# Side-chain swaps in a nanobody against UPF0235 protein KBB85_02635

Target, UPF0235 protein KBB85_02635 (Patescibacteria group): MYHLSVVVVPNASKTEIVGWQEGALKIRLAAPPVDGKANEELCHFLAKTLGIAPSLVEIEKGMAGKKKRVSLPMSEEDVKNGLGV

Starting binder, a 124-residue nanobody: QVQLQESGGGLVQTGGSLRLSCKASGRTLDIFFRAWSRQAPGKQREFVASIFSSSGKTYYSGSVKGRFTVSRDNAKETVYLQMNDLKPEDSAVYYCAARRKLSGLISSGPPYYWGRGTQVTVSS

Predicted starting complex, target first:
């Protein structure tokens, strides 16, 4: 199980990885910042990019709004290679 | 630049088995993972299973885990989906897919390559 720290930027025109920012991966999301829509887009993007079922992408609760911790059933190496980081 | 060809679909009774194949041709050295997805009429395409080129690790959707097995034969550039204990809800067009390795930071994600699909019909 690998835990990925993410900083999300909602309301983007397209979902894309920006790069690392202070130990977290910055990702723009083509979704509004409301009621799980941003989280849904993040899960779908990561699942599609990494080649796993969306249900295997878990966003941990208790994080500050834009900061997310994502749990993935993959090694750090596979995640970083899959995301190109 | 990658072409994918599925085969092995057909009609099978509930509880039966089927083996799908997906042969890749073209520029295959840059493939990061191969995957199977499926789409039933009126539904969105959904992930089924994947296998990673480097590690050989496999991943499954919850609905097929324990019943389906993805495997590969690198010499034939072929990925298989062994489907056991089939249920009517498994009826769909099954597509194989391949995703290329990334060469640096991405802005919109790498290209996916898709096959034409093969129909699987599970009768009750």
């Amino acid at each position: 199980m690998y835990h990925l720290s993410v900083v999300v930027v909602p309301n983007a025109s397209k979902t894309e990885i920006v790069g690392w920012q202070e130990g977290a991966l910055k990702i723009r999301l083509a979704a509004p910042p409301v009621d799980g829509k941003a989280n849904e887009e993040l899960c779908h993007f990561l699942a599609k990019t990494l080649g796993i079922a969306p249900s295997l992408v878990e966003i941990e609760k208790g994080m500050a709004g834009k900061k997310k911790r994502v749990s993935l059933p993959m090694s750090e190496e596979d995640v970083k290679n899959g995301l190109g980081v | 630049q990658v072409q994918l060809q599925e085969s092995g679909g057909g009609l099978v009774q509930t509880g039966g088995s089927l083996r799908l194949s997906c042969k890749a041709s073209g520029r295959t050295l840059d493939i990061f993972f191969r995957a199977w997805s499926r789409q039933a009429p009126g539904k969105q395409r959904e992930f089924v299973a994947s296998i990673f080129s480097s590690s050989g690790k496999t991943y499954y959707s919850g609905s097929v885990k324990g019943r389906f097995t993805v495997s590969r034969d690198n010499a034939k550039e072929t990925v298989y989906l062994q489907m056991n204990d089939l249920k009517p809800e498994d009826s769909a067009v099954y597509y194989c897919a391949a995703r290329r390795k990334l060469s640096g930071l991405i802005s919109s994600g790498p290209p996916y390559y898709w096959g034409r699909g093969t129909q699987v019909t599970v009768s009750s």

The site comprised target residues Lys48 to Ala53, where a helix runs into a loop, together with Met74 and the stretch from Asn81 to Gly84. The binder covered it mainly with aromatic side chains from its three binding loops (CDR1 to CDR3) and its framework. Residues are numbered sequentially along each chain, not by an antibody scheme. All structures and binding outcomes were computed, and none came from an assay.

1. L105P was predicted to bind better than the starting design and became the running best. In CDR3, Leu105 had only grazed target Val18, Gly84 and Val85, and proline made similarly faint contact with target Ile17, Leu83 and Gly84. The contacts did not explain the gain, though proline may have steadied the loop.

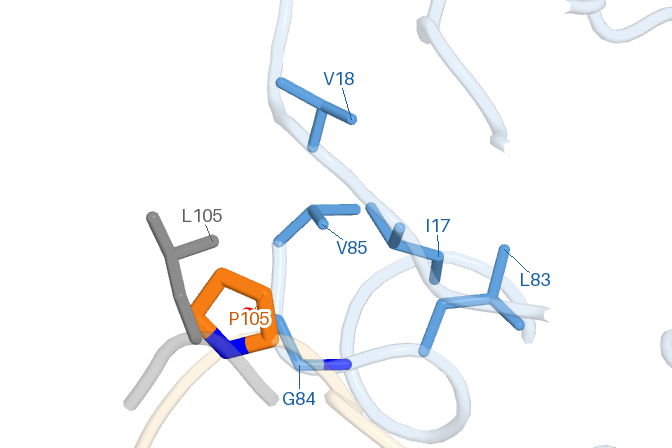
L105P near target Ile17, Val18 and Leu83 to Val85, with the old side chain gray, the new one orange and target residues blue. The close-ups each come from a single predicted structure, whose polar contacts are dashed; some don't hold up in repeat predictions, and the text doesn't count them.

2. In the Y59V and P105L variant, modelled binding was far weaker than in the running best. Tyr59 in CDR2 had rested against target Ile52 and Met74 and hydrogen-bonded to the backbone of target Pro73. The variant could not be placed reliably on the target. Because it also undid the proline swap, neither change could be blamed alone.

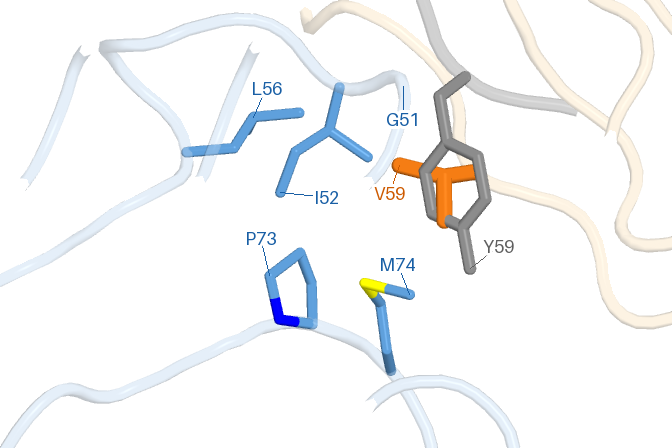
Y59V with target Ile52, Leu56, Pro73 and Met74.

3. Predicted affinity for the S107R variant went up, and the swap was kept. Ser107 in CDR3 had brushed target Lys14, Thr15 and Glu16, and arginine only skimmed the first and last of these. Attraction to the glutamate was plausible, but no firm contact accounted for the gain.

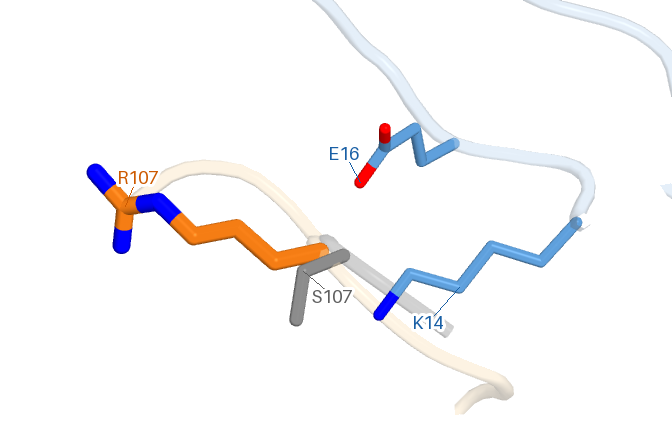
S107R with target Lys14 and Glu16.

4. When F33L and K57N were introduced into the running best, computed binding was greatly weakened. Phe33 in CDR1 had lain against target Thr49, Leu50 and Gly51, whereas leucine scarcely reached the latter two. Asn57 in CDR2 hydrogen-bonded to target Asp78, where lysine had lacked a stable partner, but binder Tyr59 and Arg99 lost their bonds to the backbone of target Pro73 and Gly82, respectively.

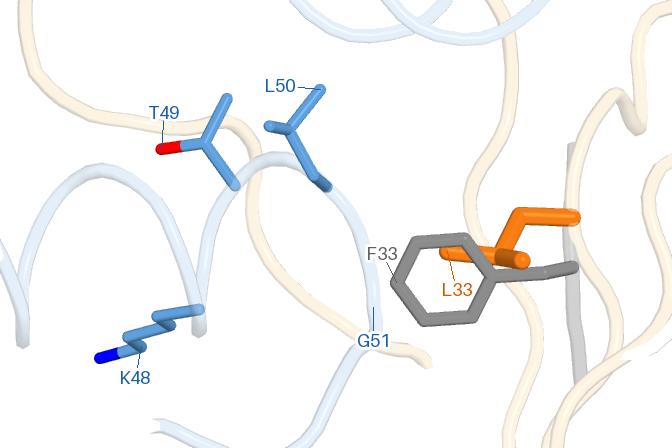
F33L with target Lys48 to Gly51.

5. With F33L alone, binding was expected to decrease sharply relative to the running best. Leucine again made only marginal contact with target Leu50 and Gly51, and CDR3 lost packing against target Phe45, Lys48 and Gly84. This swap was therefore damaging by itself, probably because a flat ring covers the backbone around a glycine better than a smaller, branched side chain.

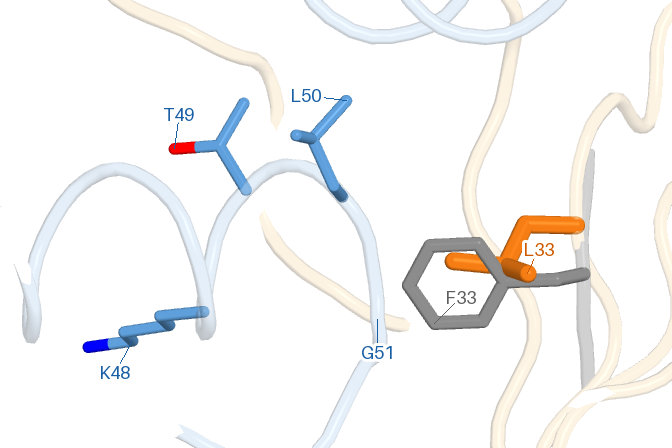
F33L with target Lys48, Thr49, Leu50 and Gly51.

6. S55N with Y59R rendered the binder far less potent in the prediction, and no reliable binding arrangement emerged. Ser55 in CDR2 had only lightly touched target Asp78, while Tyr59 had fitted against target Ile52, Pro73 and Met74. A charged, flexible arginine probably suited that nonpolar patch poorly, although its effect was not isolated.

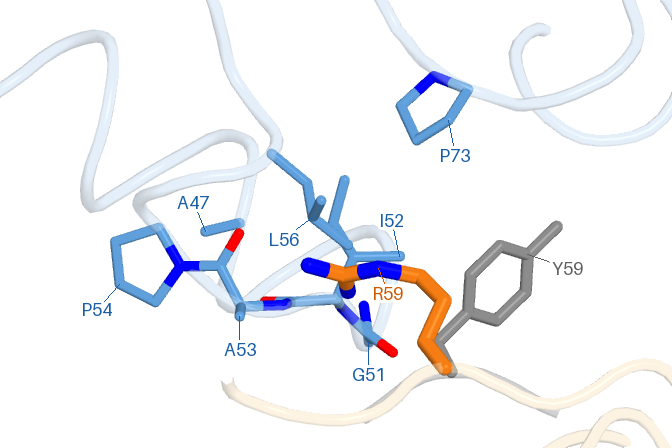
Y59R, with the variant laid onto the earlier design's pose, near target Ile52, Leu56 and Pro73.

7. For K57H, the computed call was far worse. Unlike the unengaged lysine, histidine hydrogen-bonded to target Ser75 and Asp78. Binder Tyr59, however, traded its bond to the target Pro73 backbone for one to Asp78, and binder Phe33 and Leu102 lost some packing. The new polar contacts may have drawn CDR2 out of a better position.

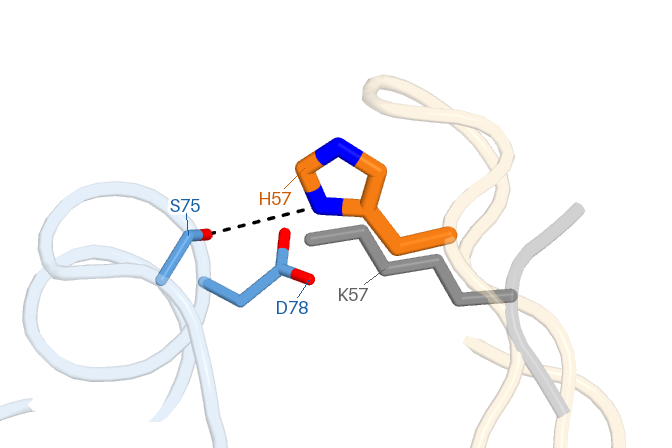
K57H with target Ser75 and Asp78.

8. In the F33Y variant, predicted binding was far weaker than in the running best. The ring stayed on target Leu50 and Gly51, giving up Thr49 and gaining a hydrogen bond to the Lys48 backbone. Binder Ile106 and Pro110 lost their packing against target Phe45 and Lys48, respectively, suggesting that accommodating the hydroxyl disturbed CDR3.

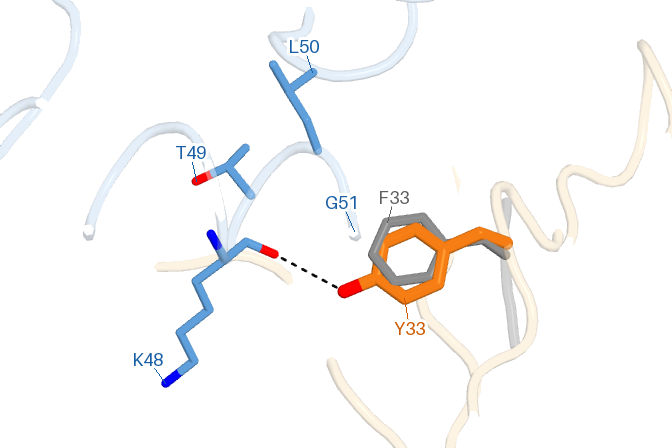
F33Y with target Lys48 to Gly51.

9. Predicted affinity for the Y59V variant went down steeply. Valine still reached target Ile52 but lost Met74 and both the packing and the hydrogen bond at Pro73. With binder Pro105 retained, the loss could be assigned to position 59, which apparently needed the reach of tyrosine and perhaps its hydroxyl.

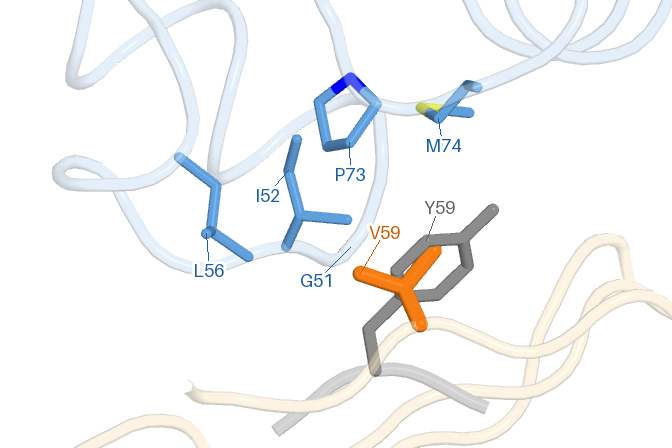
Y59V with target Gly51, Ile52, Leu56, Pro73 and Met74.

10. When I106Y was introduced, modelled binding was weakened. Ile106 in CDR3 had nestled against target Phe45 and Thr49 and shared a main-chain hydrogen bond with target Ile17. Tyrosine lay instead against target Val18 and Gly19, possibly because it was too bulky for the original spot. The running best still carried only L105P and S107R.

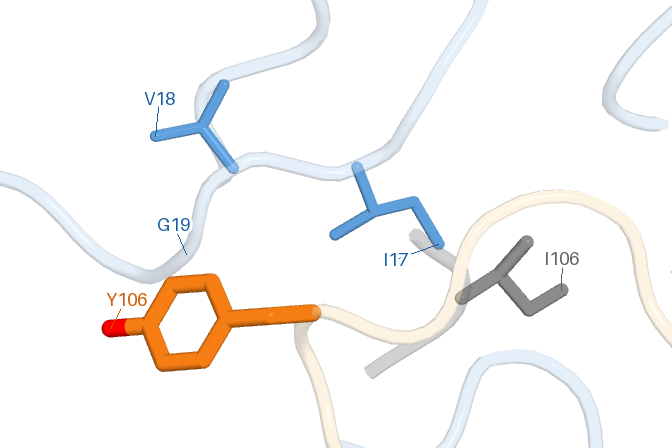
I106Y, with the old binder laid onto the new pose, near target Ile17, Val18 and Gly19.

11. With F52I and S108G, binding was expected to increase, and both were carried forward. Ile52 in CDR2 met target Met74 as phenylalanine had, and Gly108 in CDR3 grazed target Lys14 where serine had made no lasting contact. Binder Phe32 gained packing against target Leu50, binder Tyr59 reached target Leu56, and binder Ser55 hydrogen-bonded to target Asp78. This resettling may have outweighed contacts lost at target Ile17, Thr49 and Gly84, but neither swap could be credited alone.

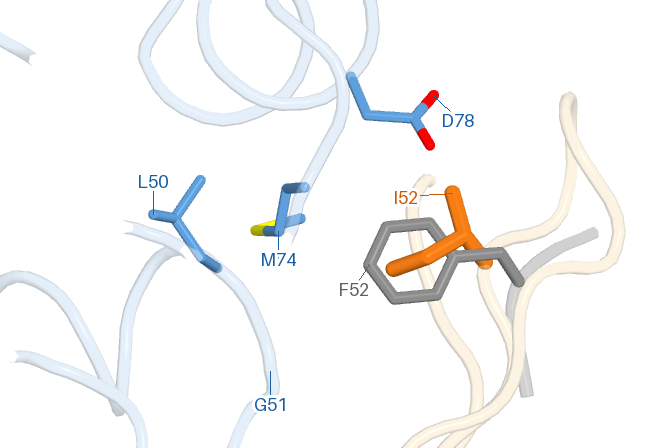
F52I with target Leu50, Gly51, Met74 and Asp78.

12. Y59V rendered the updated running best a far less potent binder in the prediction. Tyrosine had by then spanned target Ile52, Leu56, Pro73 and Met74 while keeping its backbone hydrogen bond. With valine, no dependable complex was found, consistent with Tyr59 serving as an anchor.

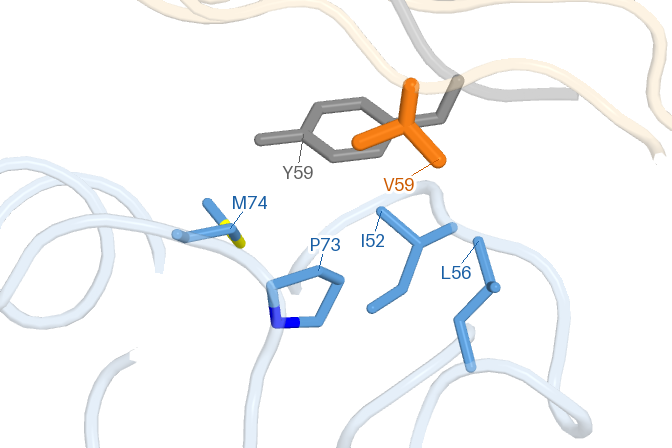
Y59V with target Ile52, Leu56, Pro73 and Met74.

13. For S54A with P110S, the computed call was no real difference, and neither was kept. Ser54 in CDR2 and Pro110 in CDR3 had made glancing contact with target Asp78 and Thr49, respectively, and their replacements made no persistent contact. These peripheral touches seemed to contribute little.

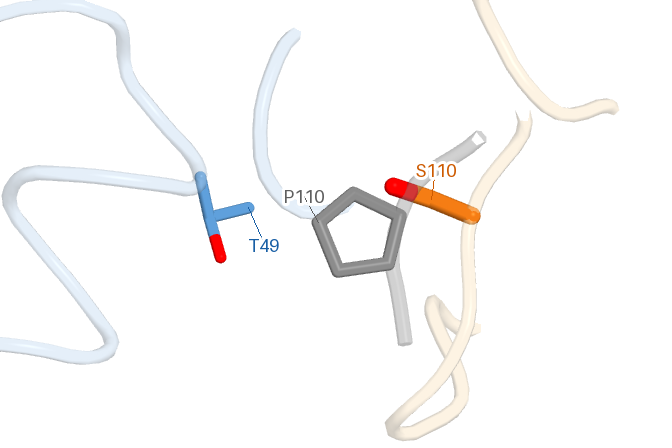
P110S with target Thr49.

14. In the L102I variant, predicted binding was about as strong as in the running best, which stayed unchanged. Leu102 in CDR3 had skimmed target Gly82, Leu83 and Gly84, while isoleucine settled against Gly84 alone. Reshaping a side chain of the same size apparently offered little.

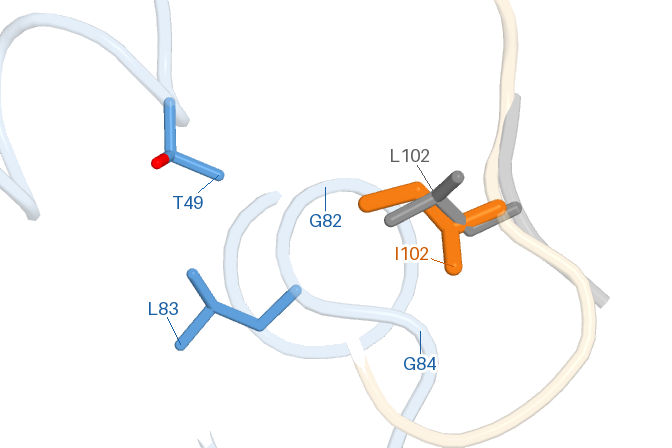
L102I with target Thr49 and Gly82 to Gly84.

15. Predicted affinity for the S55E variant went down sharply. Ser55 had hydrogen-bonded to target Asp78, whereas glutamate found no stable partner, and a new bond from binder Ser54 to that aspartate did not compensate. Replacing a small donor with a longer acid probably introduced charge repulsion.

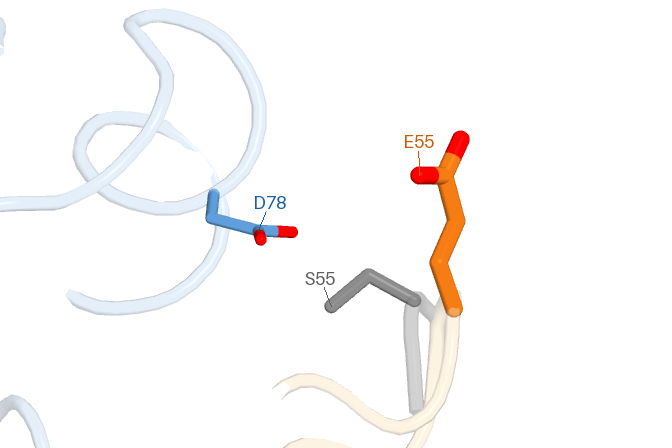
S55E with target Asp78.

16. When L102F, R107S and G109P were introduced into CDR3, modelled binding improved, and all were kept. Phe102 packed against target Thr49, Gly82, Leu83 and Gly84, where leucine had made only light contact. Pro109 lay against target Phe45 and Thr49, which glycine had not engaged. Neither residue at binder position 107 held a steady contact. The added nonpolar packing was the likely cause, although no swap was tested separately.

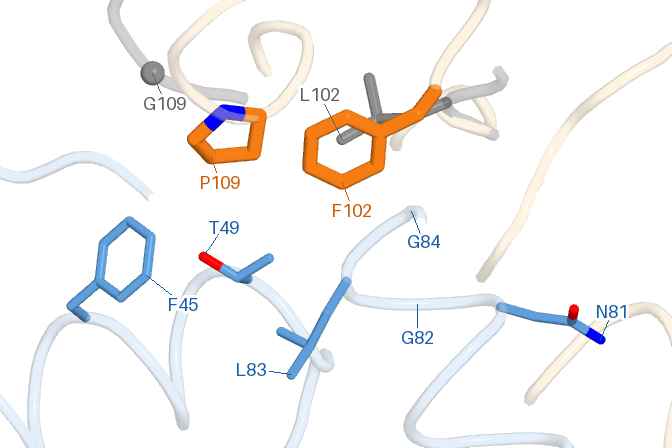
L102F and G109P with target Phe45, Thr49 and Asn81 to Gly84.

Variant 16 was the best overall and was predicted to bind far better than the starting design. It carried F52I, L102F, L105P, S108G and G109P, with position 107 returned to serine.

Final binder: QVQLQESGGGLVQTGGSLRLSCKASGRTLDIFFRAWSRQAPGKQREFVASIISSSGKTYYSGSVKGRFTVSRDNAKETVYLQMNDLKPEDSAVYYCAARRKFSGPISGPPPYYWGRGTQVTVSS

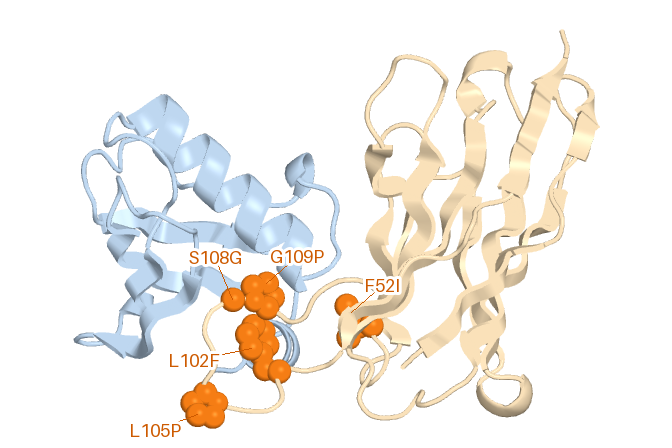
The final complex, with the target pale blue, the binder pale orange and side chains that differ from the start as orange spheres.

The predictions favored a binder anchored by Phe33 over target Leu50 and Gly51, and by Tyr59 across target Ile52, Leu56, Pro73 and Met74. Binder Phe32 and Phe47 extended this aromatic cover, while binder Ser50, Arg99 and Tyr112 hydrogen-bonded to the target backbone, though these supporting positions were never varied. Opposite target Asp78, a small neutral donor, serine, suited binder position 55. CDR3 was favored with proline at 105 and, as part of a combined change, phenylalanine at 102 and proline at 109.

The predictions disfavored leucine or tyrosine at binder position 33, loss of the tyrosine at 59, glutamate at 55, histidine at 57 and tyrosine at 106. Extra hydrogen bonds alone did not signal better predicted binding, since several of the poorest variants gained them while disturbing the aromatic anchors or nearby packing.